# A minibinder against a mycobacterial ANTAR domain protein

The target, an ANTAR domain-containing protein from Mycobacteriaceae: MISALTPSAEGCAAGVRALDRAEGILVGLRRCRVESAFDEIIGVSQQHVLPVLRVARALVELAEGRAPSDLDAAEVARRHWGDLLPATTTS

The starting binder, 86 residues long: SDNVYEFIAYDGDKTYYFSFDSDKNELTITSDSGNEVRVKVKLEEDSSYTFDLDGEKMLVFYDAEDNALVVRVKSTRASFVFRLPN

Modelled complex:
Amino acid sequence: MISALTPSAEGCAAGVRALDRAEGILVGLRRCRVESAFDEIIGVSQQHVLPVLRVARALVELAEGRAPSDLDAAEVARRHWGDLLPATTTS
Amino acid sequence: SDNVYEFIAYDGDKTYYFSFDSDKNELTITSDSGNEVRVKVKLEEDSSYTFDLDGEKMLVFYDAEDNALVVRVKSTRASFVFRLPN
Repeated sequence: MISALTPSAEGCAAGVRALDRAEGILVGLRRCRVESAFDEIIGVSQQHVLPVLRVARALVELAEGRAPSDLDAAEVARRHWGDLLPATTTS
Repeated sequence: SDNVYEFIAYDGDKTYYFSFDSDKNELTITSDSGNEVRVKVKLEEDSSYTFDLDGEKMLVFYDAEDNALVVRVKSTRASFVFRLPN
């Protein structure tokens, strides 16, 4: 059975938002082109055999100073990007 | 198998034709130029894959939260979201 689906404009997928946020964070931290941020996230994903979305979400959580939701991805994000981020939030 | 889902997406003047065979976990992308790429895409654990078509680097991933396939074009940053039926 062939099922034709029309692309929906009803709001972005959560994964698109996560990836956009992660790319924006890297552009700000590295002062690089967005295409380079995209490549870096994909490269980290491939190097550690982790889904791109898990890596992207971990970077966003790390930059926000939030507790990680995915410990494996958080360790990867901290290894690659922890030194680029300020110290943990002050109370 | 006849569990094939087809989509058309526009990115500026470019048109891309997508065909996803859910029995084979295979996404086929065809461009206006007639060039074609086939990618095995598992619908699990937010899988992701990269490929090139007509000199464009693309990322495809399965978004488990939304039960959708997403294709992103690197140079234009376009994202095409194809929600799969439940």

The site had a helical part and an extended part. The target's helices presented nonpolar side chains, including V16, L19, F38, I42, V52 and L53, beside the charges of D20, E23, E35, D39 and R57. Its N-terminal segment, M1 to S8, included a short strand. The binder met the helices mainly with strands 5 to 8, and the N-terminal segment with strand 1.

All structures and binding changes described here were predicted by a computational model, and none was observed in an experiment. Each design was made from the incumbent, the best design up to that point, and compared with it.

## The face against the target's helices

The first design carried D2->V + Y5->K + E65->R + V81->G. Binder E65 had rested against target A14 and binder V81 against target A13, while D2 and Y5 had no lasting partner. It ranked lower than the starting binder. The new R65 lay against target R57, bringing like charges together, and G81 only grazed target G11. Repulsion or lost packing could each have contributed.

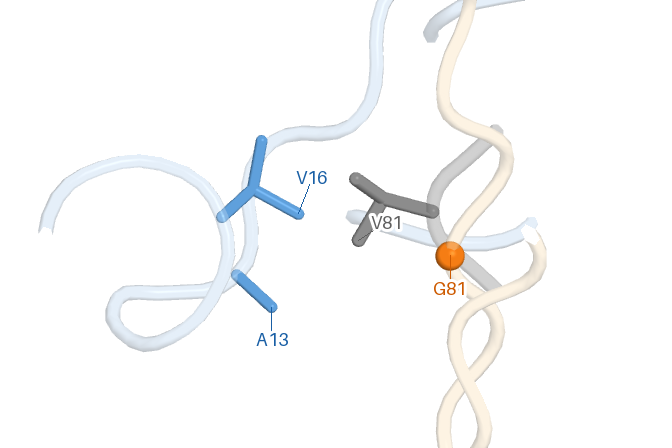
Binder V81->G near target A13 and V16, with the old side chain gray, the new one orange and target residues blue. Throughout, dashed lines are the polar contacts of just the one model drawn; the text goes by what most predictions agree on, which may be fewer bonds.

V70->D + R72->S changed strand 7, where V70 had covered target V16, and R72 had lain across target L19 and F38 while forming salt bridges with D20 and E23. The pair was predicted to destabilize the complex greatly, and no reliable binding arrangement emerged. A carboxylate is costly to bury against valine, and serine is too short to replace arginine's reach, so either substitution might have been responsible.

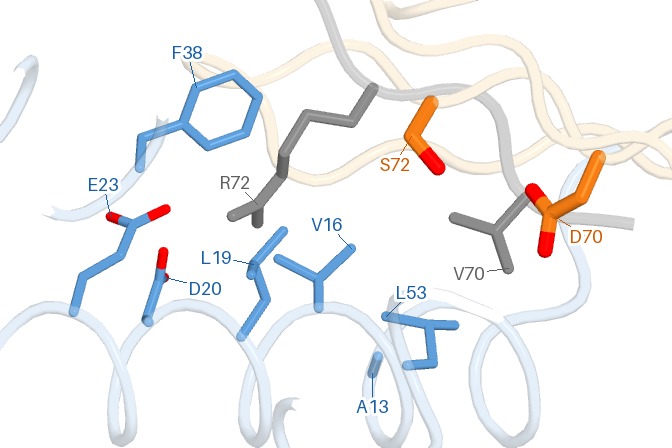
Binder V70->D + R72->S, with target residues including V16, L19, D20, E23 and F38.

Next came E6->L + F61->L + D66->W + L84->H. Binder F61 had sat among target G15, V16 and L53, and D66 had touched target A13 and hydrogen-bonded to the backbone of A14. E6 had met target I2 and S3, while L84 was free. The design ranked far lower, and the model could not place it with confidence. Shrinking the ring at 61 and putting a bulky indole at 66 were both plausible causes.

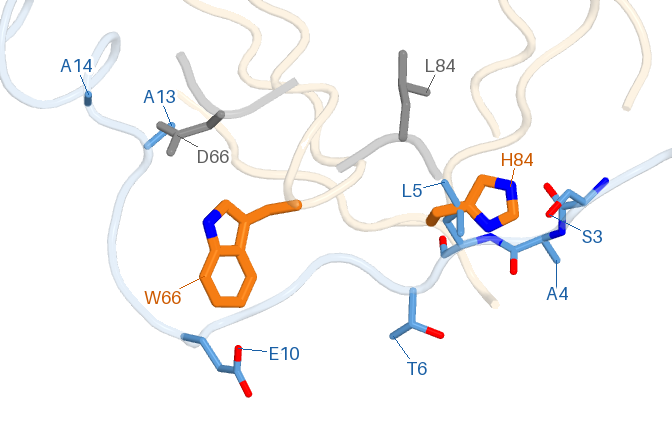
Binder D66->W + L84->H, laid onto the earlier design's pose, with target residues including L5, A13 and A14.

R72->V + L84->F replaced the arginine that paired with target D20 and E23, along with the free leucine. The ranking was essentially unchanged, and the incumbent stayed. V72 still touched target F38, and binder R77 gained packing against target E23 and F38, though some contacts elsewhere lapsed. The salt bridges from 72 thus seemed dispensable here, perhaps because R77 served the same acidic patch. This shifted suspicion for the earlier large drop toward V70->D, without clearing serine.

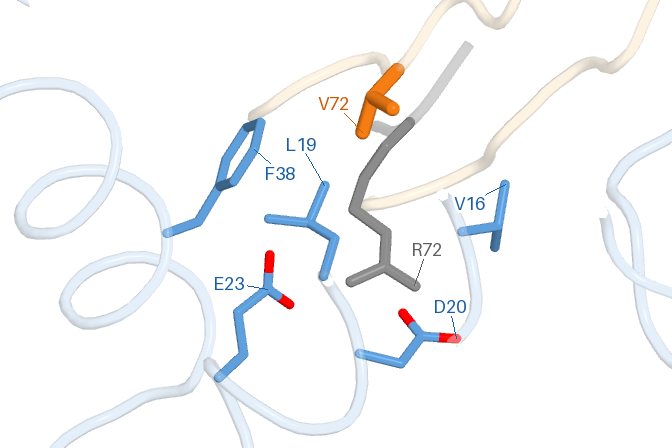
Binder R72->V beside target V16, L19, D20, E23 and F38.

## The acidic patch around target D39

In E45->L + K74->L, binder E45 had only brushed target R54, whereas K74 had run along target E35, F38 and D39 and formed a salt bridge with D39. This design was predicted to bind worse. L45 found no partner, and L74 kept only F38. Leucine could imitate the hydrocarbon stem of lysine, but the missing charge probably mattered.

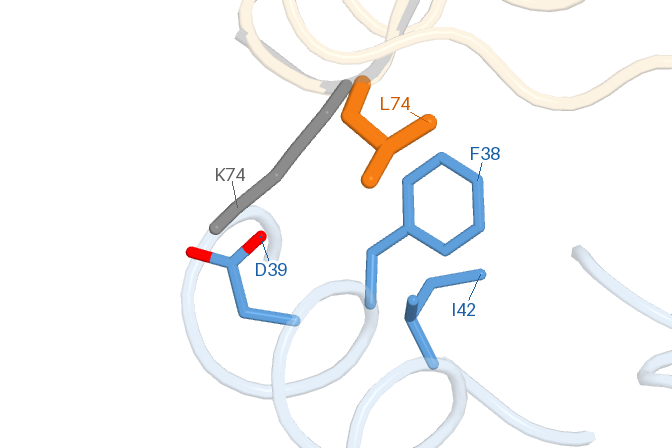
Binder K74->L near target F38, D39 and I42, with the old binder laid onto the new pose.

D2->A + K74->Q replaced the same lysine with a neutral polar residue and changed an aspartate that had no steady partner. It ranked below the incumbent. Q74 touched target F38 and hydrogen-bonded to D39, but binder K57 also lost its salt bridge to D39. With A2 still free, the likeliest reading was that a neutral hydrogen bond made a poor replacement for a charge pair.

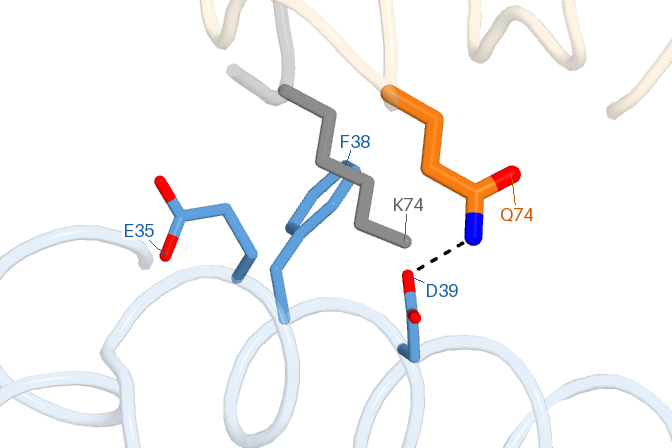
Binder K74->Q beside target E35, F38 and D39.

## The edge strands and the helical flank

F7->A + R83->Y altered binder F7, which had leaned on target L5, and R83, which had skimmed target A13. The pair was predicted to stabilize the complex and became the incumbent. A7 touched target S3 and L5, while Y83 lay loosely by target C12 and A13. Binder F18 and F80 now reached target L5, and binder S79 formed a backbone hydrogen bond with target S8. Removing the ring may have let the target's N-terminal segment settle closer, although the two substitutions were not separated.

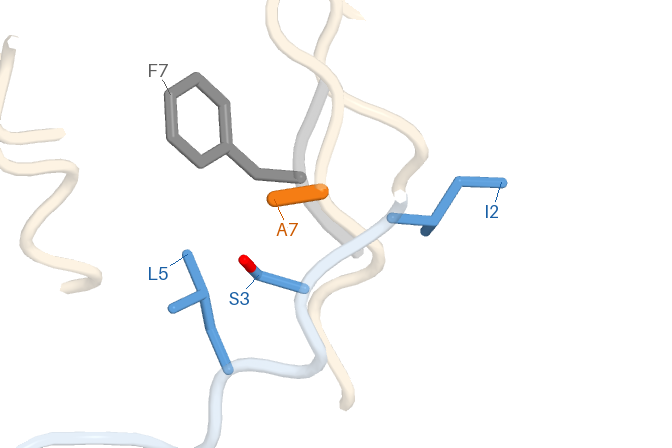
Binder F7->A near target I2, S3 and L5, with the old binder laid onto the new pose.

T50->V + K74->R followed. Binder T50 had touched target I42 and hydrogen-bonded to target Q46, and K74 still lay along target E35, F38 and D39. The design was predicted to bind better, and both substitutions were carried forward. V50 gave up the hydrogen bond but kept I42, a natural partner for a fully nonpolar side chain. R74 retained the lysine's contacts, including the salt bridge, consistent with a preference for positive charge there. Either change could have supplied the gain.

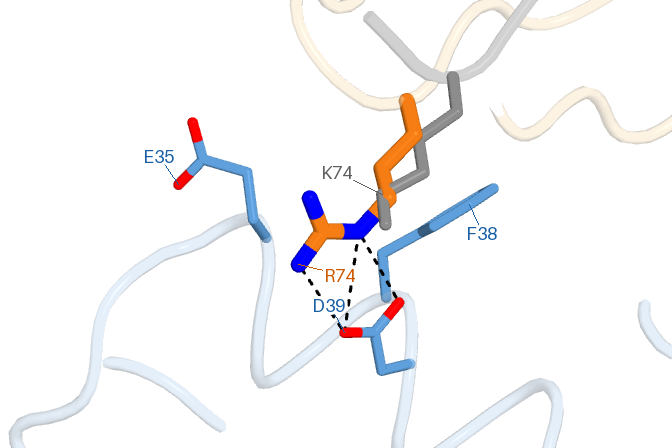
Binder K74->R beside target E35, F38 and D39.

A7->F + I8->V restored the ring at binder position 7 and shortened its neighbor. A7 had touched target L5, and I8 had scarcely reached it. The design ranked level with the incumbent and was not kept. F7 contacted target S3 and L5, while V8 touched target I2 and made backbone hydrogen bonds with S3 and L5. Either the ring cost little, or the added strand pairing offset its cost.

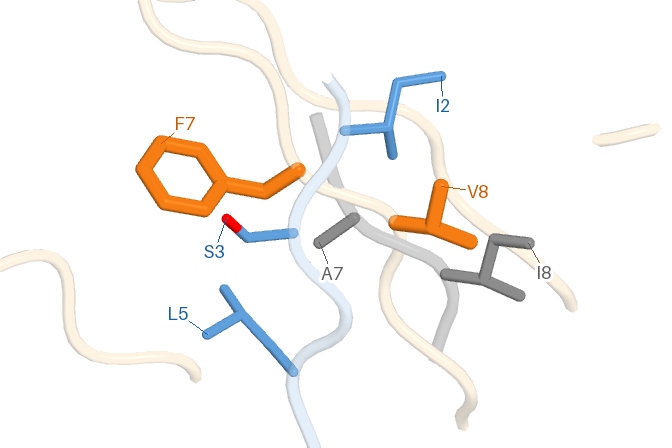
Binder A7->F + I8->V alongside target I2, S3 and L5.

N3->I + D63->N involved little direct contact. Binder N3 had no regular partner, and D63 lay only lightly against target A13, A14 and G15, although it had hydrogen-bonded to the G15 backbone in the starting complex. The design was predicted to bind far worse. I3 remained free and N63 kept the same faint contacts, so the contacts did not explain the drop. Losing a negative charge in the neighborhood of target R57 was one possibility.

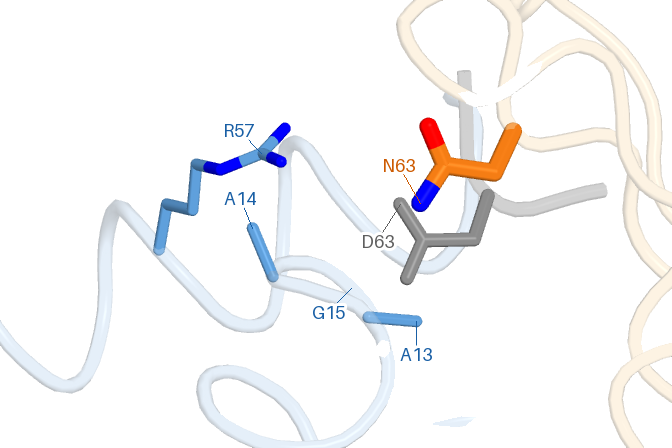
Binder D63->N with target A13, A14, G15 and R57.

## The target's N-terminal strand and the patch at V52

E6->F + A7->R put large side chains on binder strand 1, where E6 had skimmed target I2 through L5 and A7 had touched L5. Predicted binding was about the same, leaving the incumbent in place. F6 met target I2, and R7 kept the contact with L5. Tolerance of such different chemistry suggested that neither side chain sat in a tight pocket.

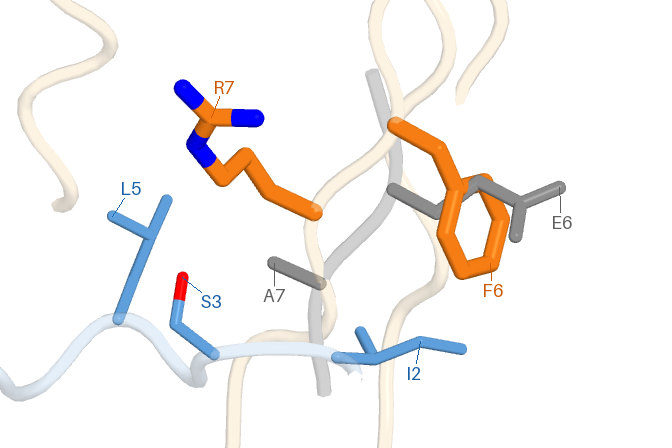
Binder E6->F + A7->R alongside target I2, S3 and L5.

I8->V + S47->A + S48->N + Y49->E spanned strands 1 and 5. Binder I8 had grazed target L5, S48 had touched target V52 and hydrogen-bonded to its backbone, and S47 and Y49 had no stable contacts. The design ranked higher and became the incumbent. V8 nestled against target I2 and A4, with backbone hydrogen bonds to S3 and L5. N48 preserved the serine's interactions, while A47 and E49 stayed free. Better strand pairing was an attractive explanation, but I8->V had brought no net gain alongside A7->F, so the strand 5 substitutions may have shared the credit.

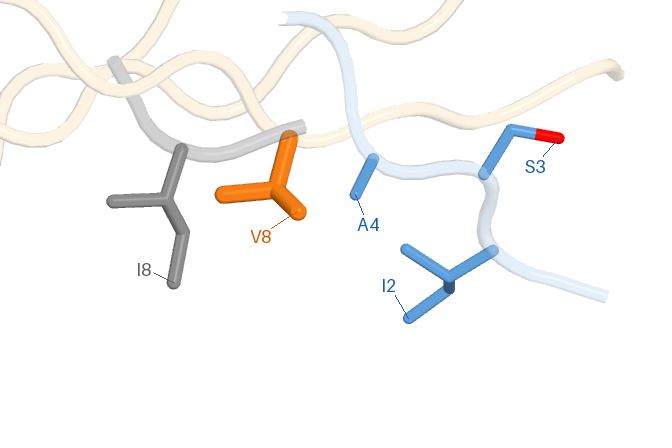
Binder I8->V beside target I2, S3 and A4.

A78->K + F80->L changed strand 8, where binder A78 had rested on target P7 and F80 had spread over target L5, T6 and P7. The substitutions were predicted to destabilize the complex. K78 lost hold of the proline, and L80 only brushed L5 and T6. Thinner nonpolar cover over this segment was the likely cause.

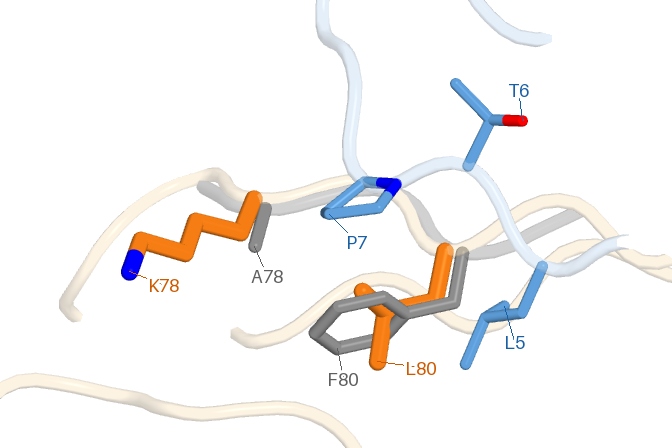
Binder A78->K + F80->L near target L5, T6 and P7.

Another design combined E6->Q + A7->S + D46->K + R72->Q. Binder E6 had paired with the backbone of target S3, and A7 had touched S3 and L5. D46 had met target P51 and L53 and formed a salt bridge with R57, while R72 had engaged target D20, E23 and F38. It ranked lower. Q6 paired with L5 instead, S7 kept L5, and K46 and Q72 made only glancing contacts. Binder S79 and F80 also lost contacts. Since valine had been tolerated at 72, the charge reversal near target R57 was the stronger suspect.

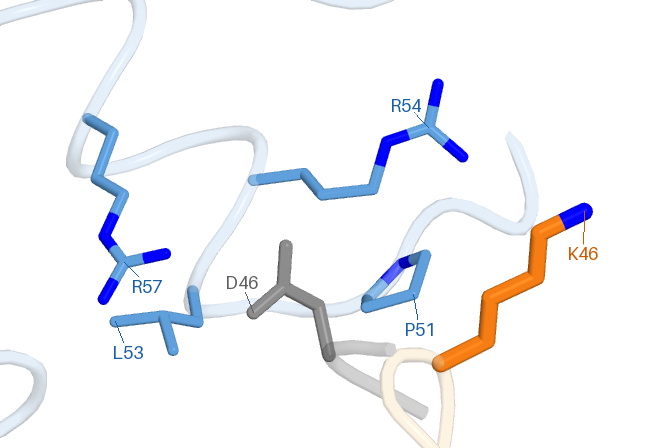
Binder D46->K near target P51, L53, R54 and R57.

A9->G + F80->L again replaced the ring over target L5, T6 and P7, this time with a change to an alanine that grazed L5. The ranking hardly moved, and the incumbent remained. G9 and L80 both touched L5 only faintly, and binder S79 lost its backbone bond to target S8. Leucine at 80 was therefore tolerable here, which pointed to A78->K, alone or in combination, for the earlier decline.

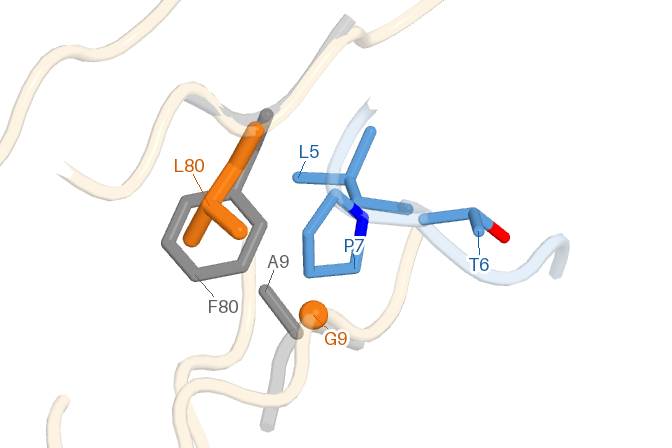
Binder A9->G + F80->L near target L5, T6 and P7.

E6->R + E36->S removed two acidic side chains from the binder. E6 had bonded to target S3 through its backbone, and E36 had no persistent partner. The pair was predicted to leave the stability of the complex about unchanged and was not adopted. R6 kept the backbone bond and S36 stayed free. The charge reversal probably mattered little because the interaction belonged to the main chain.

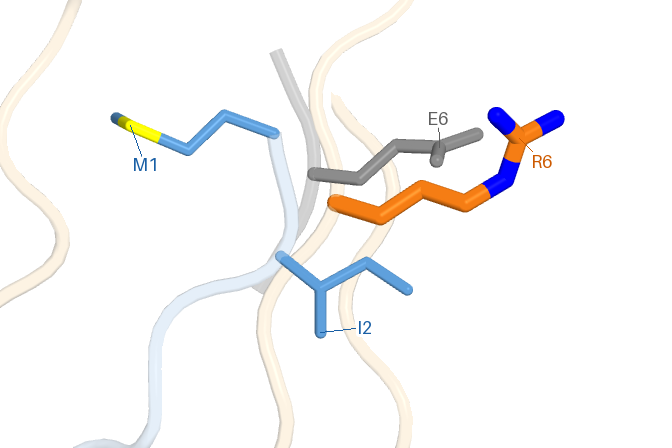
Binder E6->R near target M1 and I2.

## The surface at target V16 and the neighboring strands

F61->G + F80->Y altered the binder ring among target G15, V16 and L53 and the one over target L5, T6 and P7. The design ranked far below the incumbent. Y80 preserved the old contacts, but G61 no longer held the target, and binder D46 lost its salt bridge to target R57. New contacts from binder N48, D63 and E65 did not compensate. An unfilled space at 61 was the most likely cause.

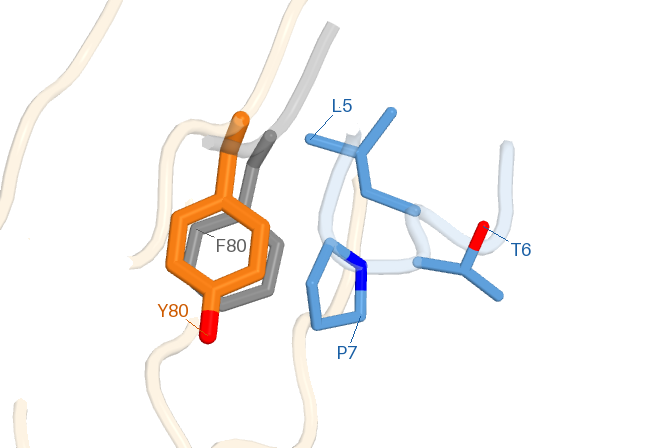
Binder F80->Y beside target L5, T6 and P7.

E6->M + V81->H replaced binder E6, backbone-paired with target S3, and V81, by now only loosely against target L5 and C12. It was predicted to bind about as well as the incumbent, which stayed. M6 kept the pairing and added target I2, and H81 met target A13. Binder D46 gained a salt bridge to target R54 and binder K57 reached target F38, while S79 lost target V16. These shifts apparently balanced out or mattered little.

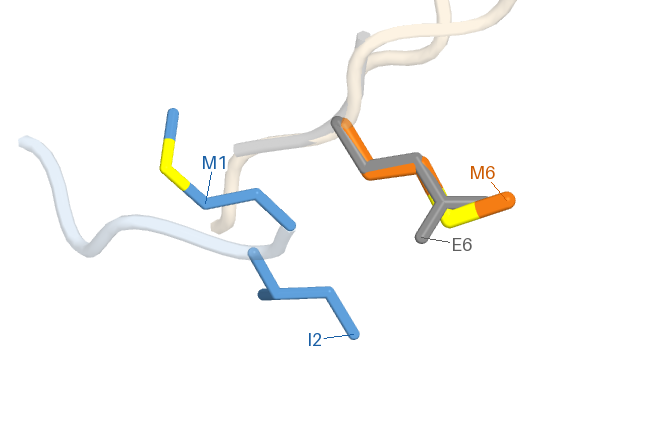
Binder E6->M near target M1 and I2.

A7->T + F61->K changed the alanine against target S3 and L5 and the phenylalanine against target G15, V16 and L53. The design was predicted to bind much worse, and its position on the target was uncertain. Position 7 had accepted both phenylalanine and arginine, so placing a charge on the nonpolar surface at 61 was the more probable cause.

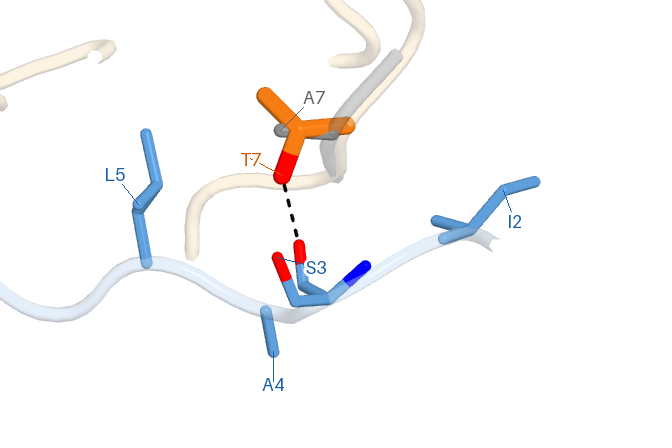
Binder A7->T alongside target I2, S3, A4 and L5.

## What the target wants from a binder

The best design overall carried F7->A + I8->V + S47->A + S48->N + Y49->E + T50->V + K74->R + R83->Y. It ranked far higher than the starting binder, with a confidently predicted interface.

Its sequence: SDNVYEAVAYDGDKTYYFSFDSDKNELTITSDSGNEVRVKVKLEEDANEVFDLDGEKMLVFYDAEDNALVVRVRSTRASFVFYLPN

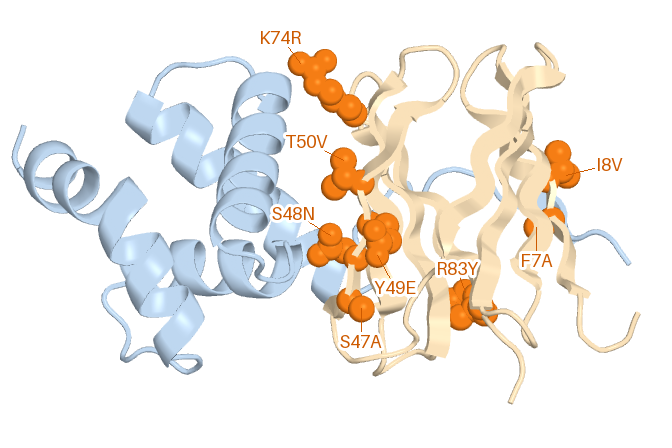
The whole final complex, with the target pale blue, the binder pale orange and side chains that differ from the start as orange spheres.

The predictions favored a nonpolar center, with phenylalanine at binder position 61 against target G15, V16 and L53. Every design that replaced it ranked far lower, although each carried other substitutions. Binder L59, never varied, and V50 extended this surface over target F38, V52 and I42.

Around that center, they favored complementary charges: arginine or lysine at binder 74 facing target D39, and aspartate at binder 46 facing target R57. Serine or asparagine at binder 48 supplied a hydrogen bond to the backbone of target V52. Binder R72 could give way to valine despite its salt bridges.

The target's N-terminal segment was held largely by backbone pairing, through binder E6, V8, Y10 and S79 in the best design. Binder positions 6 and 7 accepted varied side chains, while the predictions favored a small residue at 78 against target P7 and allowed phenylalanine or leucine at 80.

With the caveat that all came from combined substitutions, the predictions argued against losing the ring at binder 61, placing an acid at 70, neutralizing 63 or 74, and putting positive charge at 46, 65 or 78.